# Designing a minibinder against a hemerythrin domain-containing protein

The target was a hemerythrin domain-containing protein from Comamonadaceae, possibly a single domain of it. Its site was largely helical, formed by two stretches far apart in sequence and an adjoining loop.

Target sequence: MSDVVPPSHPSSTVNGITRTHGDIIAHLFDLAGLSTSAPLDAAARALAERAIDFFDRTMLAHHGAEEQHLFPAVLALAIDGAEREYVQALVSQLTEEHRKIEALWTELAQRLRLLIQGGTSPATDERIQRLVLDYGDHATREESELLPLCHAILQRAPESKQTQALLAMHREASD

Starting minibinder, 71 residues: MSKKERTLIEIGRVEREIAIDAAEIKDPEIRQEKLKAANAKKAKYGEDPEAYLKALKEFSEELKEYLRENQ

Backbone model:
Amino acid sequence: MSDVVPPSHPSSTVNGITRTHGDIIAHLFDLAGLSTSAPLDAAARALAERAIDFFDRTMLAHHGAEEQHLFPAVLALAIDGAEREYVQALVSQLTEEHRKIEALWTELAQRLRLLIQGGTSPATDERIQRLVLDYGDHATREESELLPLCHAILQRAPESKQTQALLAMHREASD
Amino acid sequence: MSKKERTLIEIGRVEREIAIDAAEIKDPEIRQEKLKAANAKKAKYGEDPEAYLKALKEFSEELKEYLRENQ
């Protein structure tokens, strides 16, 4: 048990989120390469099964951690006025995007399961493309707008209970 | 951040870029052909992150050139 907290730096929280985005994109990239106009071969089925398993375990947890822990912490530490108003608007937009992305994934996952079982599912390639675009835009918004803001806000208050709780969560989840 | 972690993050960024650029292709058969070609890089180089990243960057440039000439 460590009694010394390494120099606390919000970059580890930011890197964890960026890593999760990369993992999600890698699975979307795999799905985008599937040939859905014909029955899936064994390799394609395994790839789709791995994507379903990953997203069912990871996407909701990732969105939940952001909404229940990261967003409230950053909002609480934001400076009253323009910064807090911006943070509030941004986290509200990202939360709405989470719901839309989750709905798109739920519908796509049903289509993939039909293909895995040897059935047919028209327009699956169009649904994959829509999810790729929407998730890509969402992840880019988080990485370009939210994460630098989180870094700045958390670094201004390194001893705050909000910052320390986030760093503790990251350390626990890393291993 | 380790060099390997930076490479993996860059891979994800280039994969995202390729998938988004491919979505701009209006002909679905050509779009699928490009996405399959991109995924083949992963099968060929995926156990070597640096080689995979290099192959993805080269493919991304080819895809952007295709889009400039055909869009």
């Amino acid at each position: 048990m460590s009694d010394v907290v390494p120099p606390s730096h919000p970059s580890s929280t930011v890197n964890g989120i960026t890593r999760t985005h990369g993992d999600i994109i890698a699975h979307l990239f795999d799905l985008a390469g599937l040939s859905t106009s014909a029955p899936l071969d064994a390799a394609a089925r395994a790839l789709a099964e791995r994507a379903i398993d990953f997203f069912d375990r990871t996407m909701l947890a990732h969105h939940g951690a952001e909404e229940q822990h990261l967003f409230p912490a950053v909002l609480a530490l934001a400076i009253d006025g323009a910064e807090r108003e911006y943070v509030q608007a941004l986290v509200s937009q990202l939360t709405e995007e989470h719901r839309k992305i989750e709905a798109l994934w739920t519908e796509l996952a049903q289509r993939l399961r039909l293909l895995i079982q040897g059935g047919t599912s028209p327009a699956t390639d169009e649904r994959i493309q829509r999810l790729v675009l929407d998730y890509g835009d969402h992840a880019t918004r988080e990485e370009s707008e939210l994460l630098p803001l989180c870094h700045a806000i958390l670094q201004r208050a390194p001893e705050s209970k909000q910052t320390q709780a986030l760093l503790a969560m990251h350390r626990e989840a890393s291993d | 951040m380790s060099k390997k972690e930076r490479t993996l993050i860059e891979i994800g960024r280039v994969e995202r870029e390729i998938a988004i650029d491919a979505a701009e292709i209006k002909d679905p058969e050509i779009r699928q052909e490009k996405l399959k070609a991109a995924n083949a890089k992963k099968a060929k180089y995926g156990e070597d992150p640096e080689a995979y990243l290099k192959a993805l960057k080269e493919f991304s440039e080819e895809l952007k050139e295709y889009l400039r000439e055909n869009q």

On the target, one stretch ran from Asn15 through Phe29 and Asp30 into the loop at Ala32 and Gly33, and the other from Asp125 to Glu143. The binder faced them mainly with its first two helices. All structures and outcomes here were computed rather than measured, so every effect on binding is a prediction.

## 1. M1V and R16F

The starting design was the first running best. M1V replaced the binder's Met1, which rested on target Asn15. R16F replaced Arg16 in helix 1, which lay against target Ile25 and Gly136, hydrogen-bonded to Thr140 and formed a salt bridge with Glu143.

In this variant, predicted recognition of the target was far poorer than in the running best. The binder could not be placed reliably, so no contacts explained the loss, and neither mutation could be blamed alone.

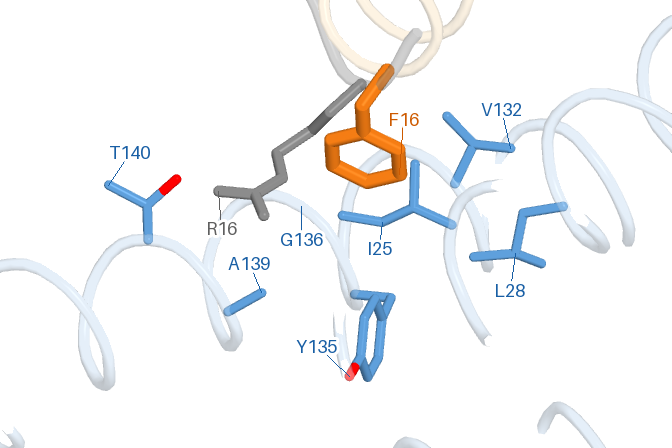
R16F near target Ile25, Gly136 and Thr140, with the old side chain gray, the new one orange and target residues blue. Each close-up shows one of several predicted models, with close polar atoms joined by dashes; some don't hold up in repeat predictions, and the text doesn't count them.

## 2. I20L

The binder's Ile20, in helix 1, touched target Leu133. The I20L change was predicted to hurt binding badly, and no dependable pose emerged. Leucine is as large as isoleucine and similarly hydrophobic, so I suspect the side chain's branching mattered.

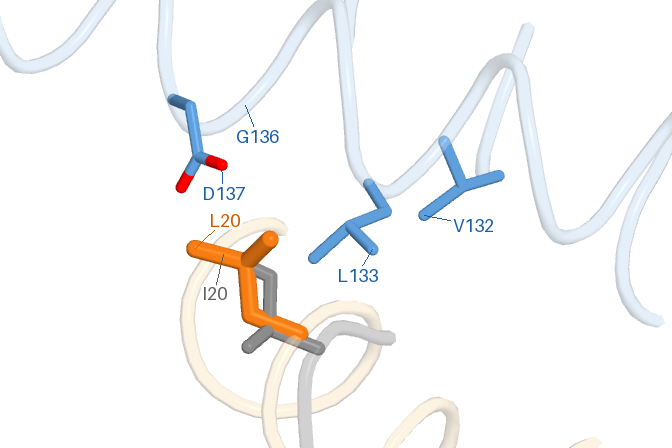
I20L beside target Val132, Leu133, Gly136 and Asp137.

## 3. A38V

A38V enlarged the binder's Ala38, which sat in helix 2 against target Phe29. My guess from the modeling is that A38V weakened binding greatly. The complex had no well-defined arrangement, perhaps because valine's extra methyl groups found no room beside the ring.

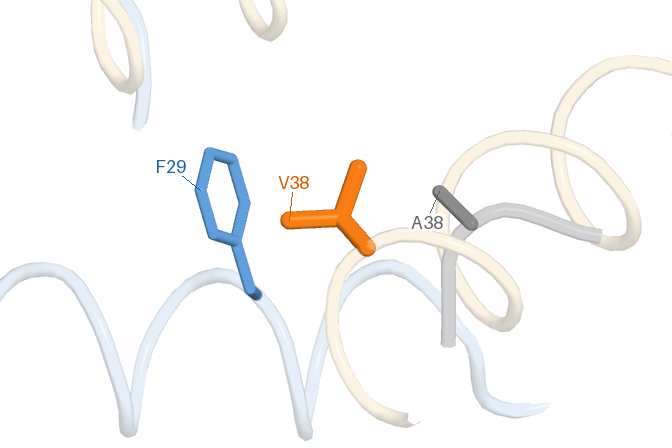
A38V next to target Phe29.

## 4. R16K

R16K put lysine where the binder's arginine met target Ile25, Gly136, Thr140 and Glu143. Its computed effect on binding, judged against the running best, was a large reduction.

Lysine kept the Ile25 contact, the hydrogen bond and the salt bridge, but it left Gly136 and the pose shifted. Preserving the charge was apparently not enough to seat the helix as before.

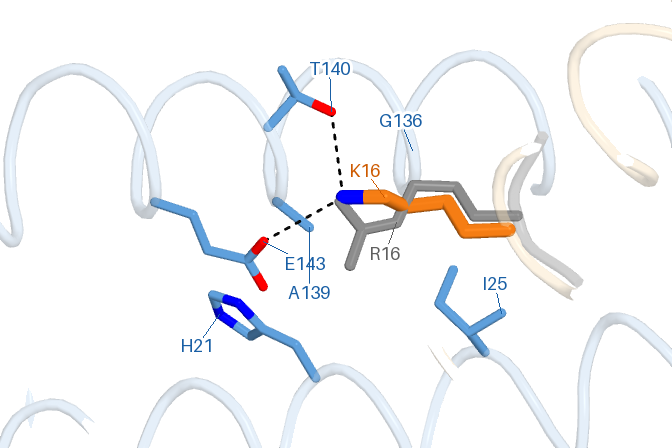
R16K among target Ile25, Gly136, Thr140 and Glu143.

## 5. I20M and N39T

I20M changed the binder residue touching target Leu133. N39T changed Asn39 in helix 2, which leaned on target Phe29 and hydrogen-bonded to its backbone. Predicted binding strength for this variant seemed far lower than for the running best.

No trustworthy pose remained. Methionine lacks isoleucine's branch, and threonine may have been too short for the hydrogen bond, but the two effects could not be separated.

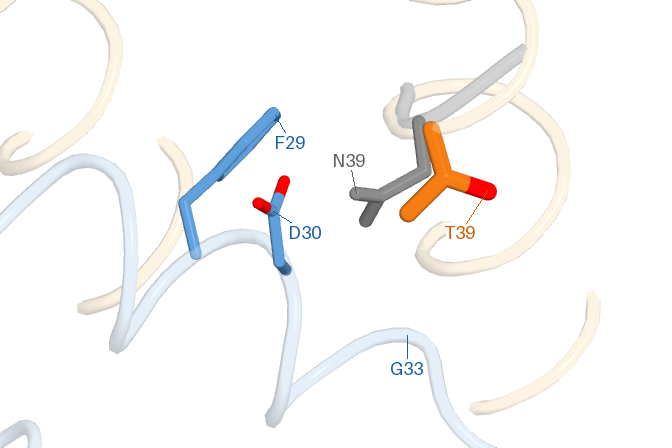
N39T near target Phe29, Asp30 and Gly33, with the variant laid onto the earlier design's pose.

## 6. R16N

R16N placed a short, neutral amide where the binder's Arg16 reached target Ile25, Gly136, Thr140 and Glu143. In this variant, modeled recognition was about equal to that of the running best, and the mutation was not kept.

Asparagine gave up Thr140 and Glu143, but stayed against Ile25 and Gly136 and hydrogen-bonded to the Gly136 backbone. Taken with lysine, this suggested that a close fit over the glycine mattered more than the salt bridge.

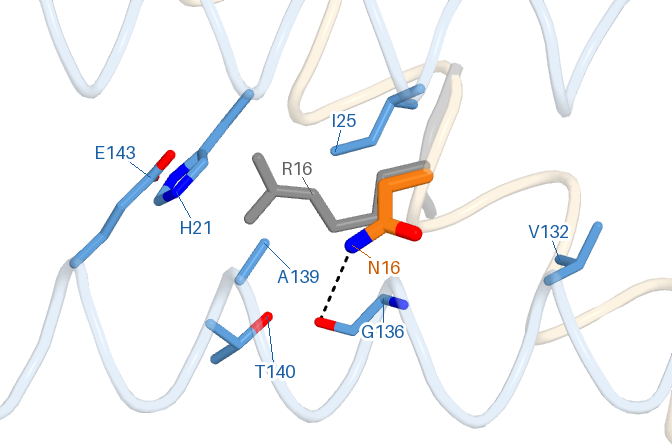
R16N with target Ile25, Gly136, Thr140 and Glu143.

## 7. N39Q

N39Q added a methylene to the binder's Asn39, which touched target Phe29 and bonded to its backbone. The change was predicted to help binding, and this design became the running best.

Gln39 kept both interactions and also hydrogen-bonded to the backbone of target Asp30. Elsewhere, binder Arg13 and Arg31 formed salt bridges with target Glu143 and Asp125, respectively, and binder Ala23 met target Gln129. The longer amide probably had better access to the backbone exposed near the end of the target helix.

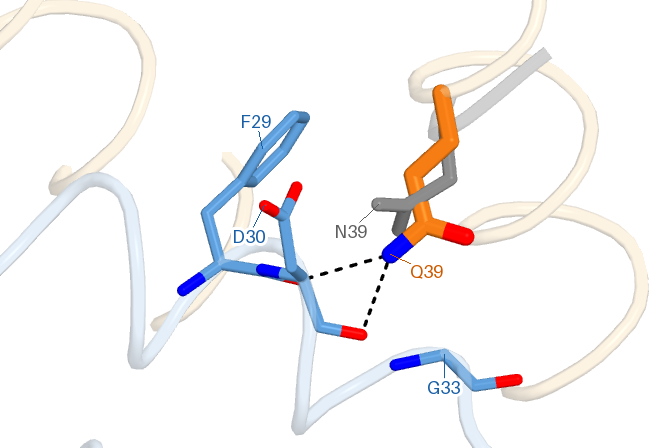
N39Q beside target Phe29, Asp30 and Gly33.

## 8. K42E

With Gln39 in place, K42E reversed the charge of the binder's Lys42, in helix 2, which formed a salt bridge with target Asp30. My reading of the prediction is that K42E weakened binding severely.

Glu42 found no lasting partner, and binder Ala23 lost target Gln129. Losing the bridge was the likely cause, perhaps compounded by repulsion between carboxylates.

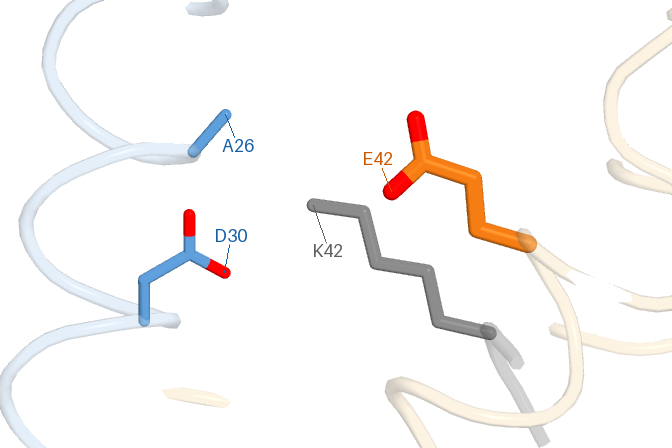
K42E near target Ala26 and Asp30.

## 9. M1F and E15D

M1F altered the binder residue resting on target Asn15, while E15D shortened Glu15, which lay in helix 1 against target Phe29. Their predicted effect on binding, judged against the running best, was a steep reduction. The binder's placement was too uncertain to offer an explanation or implicate either mutation.

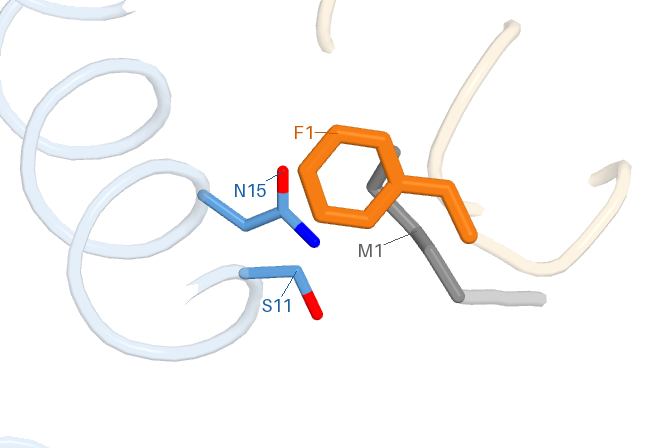
M1F near target Ser11 and Asn15, with the variant laid onto the earlier design's pose.

## 10. E5W and I18Y

E5W and I18Y put aromatic rings into binder helix 1, where Glu5 grazed target Arg19 and Ile18 touched target Phe29. Computed binding strength for the pair seemed much lower than for the running best.

Trp5 lay against target Asn15 and Arg19, Tyr18 kept Phe29, and binder Lys42 also reached that ring. These added contacts did not explain the decline.

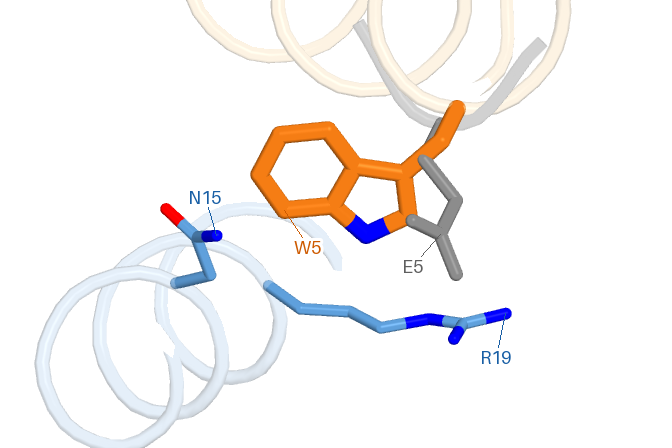
E5W beside target Asn15 and Arg19.

## 11. Q32Y

The binder's Gln32, in helix 2, sat against target Gly33 and hydrogen-bonded to its backbone. In the Q32Y variant, predicted recognition was far poorer than in the running best.

Tyrosine only brushed target Leu34, and binder Ala23 lost target Gln129. A flexible amide presumably suited the loop's backbone better than a rigid ring did.

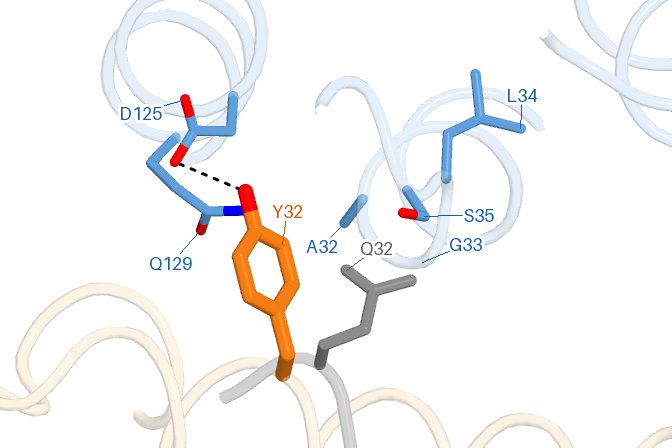
Q32Y near target Ala32, Gly33, Leu34 and Ser35.

## 12. A19L

A19L enlarged the binder's Ala19, in helix 1, which was only just within reach of target Phe29, Gln129 and Val132. The change helped modeled binding and joined N39Q in the running best.

Leu19 nestled against target Leu28, Phe29 and Val132, probably filling a hydrophobic gap between the site's two stretches. Binder Gln39 gained target Gly33 and binder Lys42 gained Phe29, although some contacts lapsed, including the bridge from binder Arg31 to target Asp125.

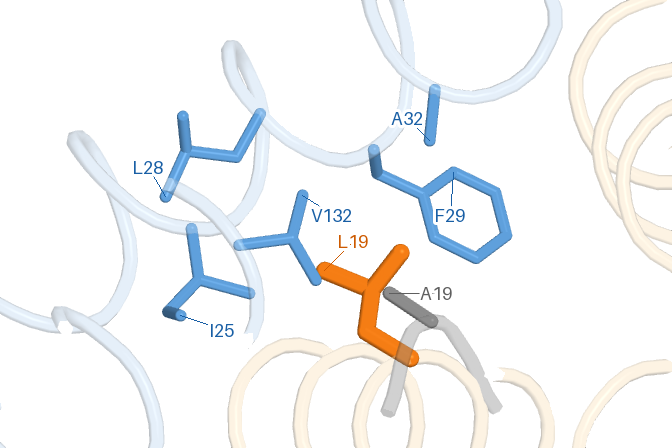
A19L among target Ile25, Leu28, Phe29 and Val132.

## 13. E15D and Q39M

E15D shortened the binder's Glu15 beside target Phe29. Q39M removed the amide of Gln39, which by now bonded to the backbone of target Asp30 and touched Gly33. Going by the prediction, my guess is that the pair weakened binding sharply.

Asp15 only skimmed target Ile25 and Phe29, Met39 touched Phe29 without a hydrogen bond, and binder Met1 lost target Asn15. Either shorter reach or lost polarity could have been responsible.

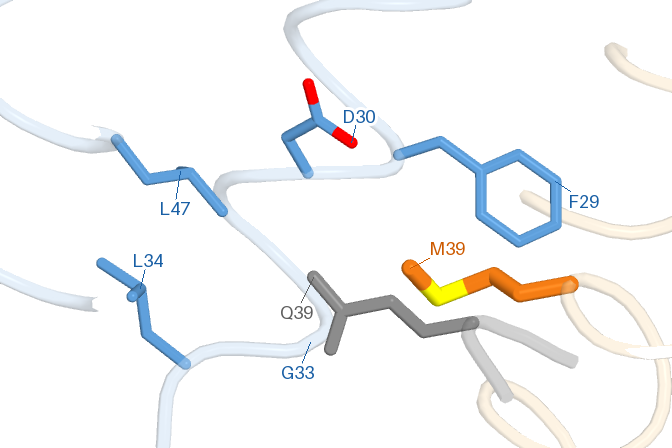
Q39M near target Phe29, Asp30 and Gly33.

## 14. R31Y

R31Y replaced the binder's Arg31, in helix 2, then in marginal contact with target Gln129. Its predicted effect on binding, judged against the running best, was roughly neutral, so it was not adopted.

Tyr31 settled against Gln129, but binder Ile18 lost target Phe29, and binder Gln32 lost its hydrogen bonds to the target loop. The gain and the losses may have canceled.

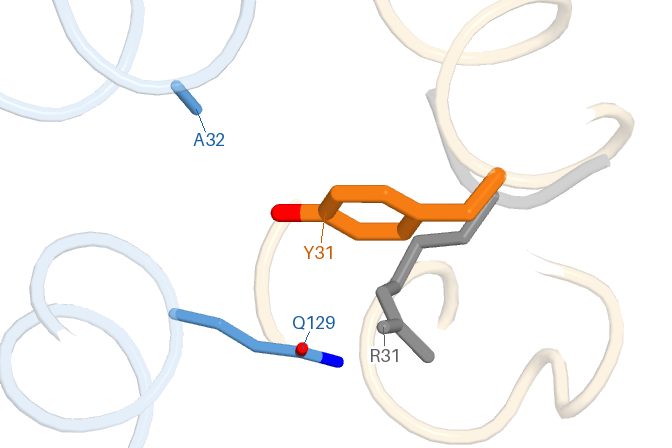
R31Y beside target Ala32 and Gln129.

## 15. A23L and R31Y

A23L enlarged the binder's Ala23, in helix 1 against target Leu133, while R31Y again replaced the arginine grazing target Gln129. Predicted binding strength seemed higher than for the running best, and both mutations were carried forward.

Leu23 spanned Gln129 and Leu133, Tyr31 lay on Gln129, and binder Arg16 gained a hydrogen bond to target Thr140. Since R31Y alone had been about neutral, leucine's broader packing probably supplied the gain, though it may have needed the tyrosine alongside.

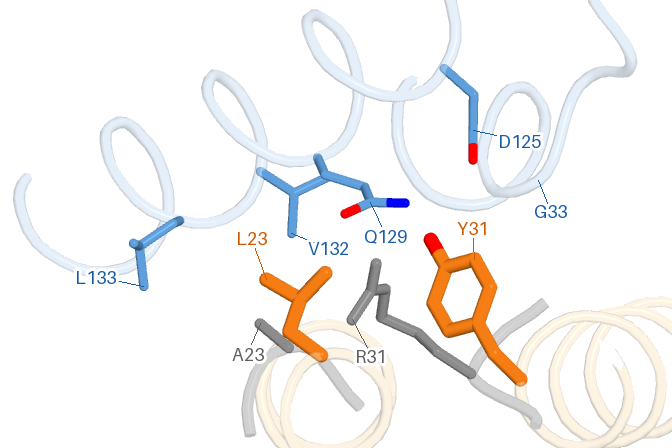
A23L and R31Y near target Gln129, Val132 and Leu133.

## 16. K42Y

The binder's Lys42 now bridged to target Asp30, lay along Phe29 and hydrogen-bonded to the Ala26 backbone. In the K42Y variant, computed recognition was much poorer than in the running best.

Tyr42 held no stable contact, and binder Arg13 lost its bridge to target Glu143. As with glutamate, the result suggested a need for lysine's flexible stem and positive tip.

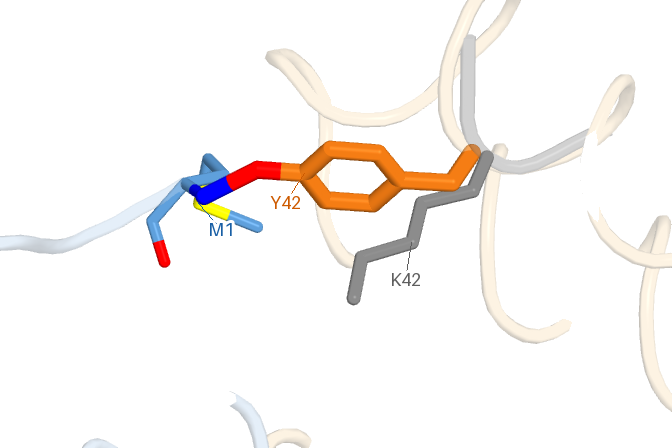
K42Y with target Met1, showing the old binder laid onto the new pose.

## 17. I18N

The binder's Ile18 was by then only lightly touching target Phe29. The I18N change was predicted to hurt binding greatly.

Asn18 made no persistent contact, the pose shifted, and binder Met1 and Ile9 lost their hold on target Asn15, Thr18 and Arg19. Isoleucine may have supported the binder's own helical packing, since its slight target contact hardly explained so large an effect.

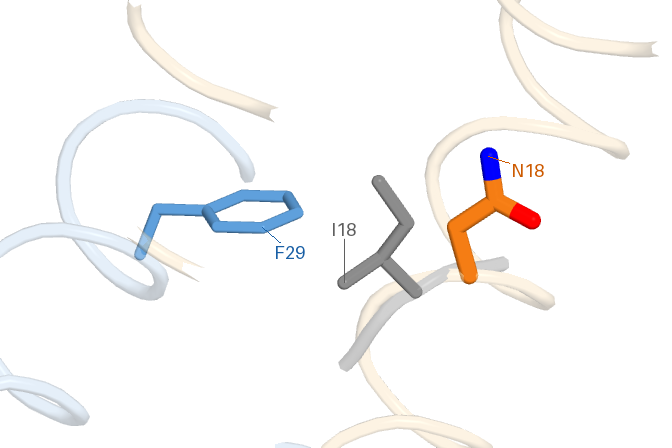
I18N next to target Phe29.

## 18. E5W and E15D

E5W replaced the binder glutamate grazing target Arg19, and E15D shortened the one against target Phe29. My guess from the models is that together they weakened binding severely.

Trp5 met target Ser11, Val14 and Asn15, while Asp15 scarcely reached Ile25 and Phe29. The pose moved, and binder Arg13 lost target Glu143. Both mutations had appeared only in poorly performing pairs, so neither was isolated as the cause.

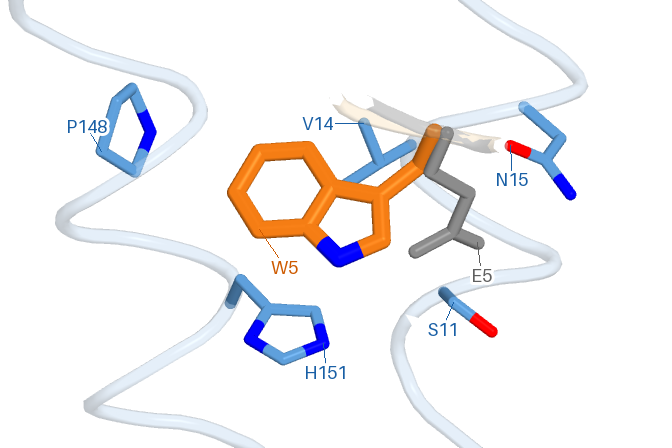
E5W near target Ser11, Val14 and Asn15, with the old binder laid onto the new pose.

## What this target wants from a binder

The overall best was design 15, carrying A19L, A23L, R31Y and N39Q. It was predicted to bind far better than the start, with a confidently modeled interface.

Final sequence: MSKKERTLIEIGRVEREILIDALEIKDPEIYQEKLKAAQAKKAKYGEDPEAYLKALKEFSEELKEYLRENQ

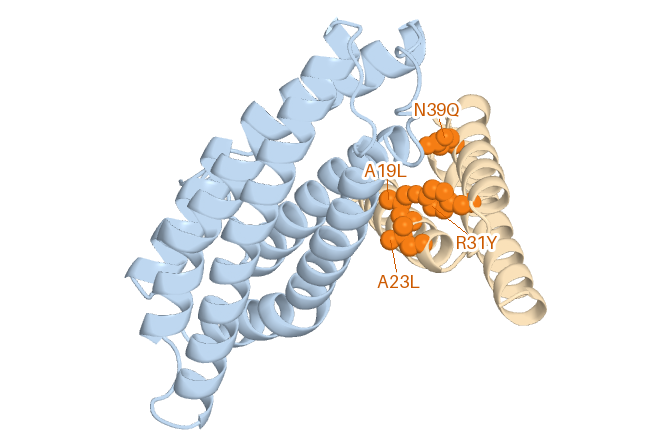
The whole final complex, with the target pale blue, the binder pale orange and side chains that differ from the start as orange spheres.

The predictions favored a binder that surrounded target Phe29, here with Glu15, Leu19, Ala38, Gln39 and Lys42. On binder helix 1, they favored leucine at 19 against target Leu28, Phe29 and Val132, and leucine at 23, tested only alongside Tyr31, against target Gln129 and Leu133. Position 16 accepted arginine or asparagine, both of which stayed close to target Ile25 and Gly136.

On binder helix 2, they favored glutamines at 32 and 39 to hydrogen-bond to the target backbone, a small alanine at 38, and lysine at 42 opposite target Asp30.

They argued against Lys16, Asn18, Leu20, Tyr32, Val38, and Glu42 or Tyr42 in the binder, so I would keep the isoleucines at 18 and 20. Changes at positions 1, 5 and 15 were suspect only from paired mutations. Added bulk was favored where alanine seemed to leave hydrophobic surface uncovered, but elsewhere even a conservative swap could carry a large predicted cost.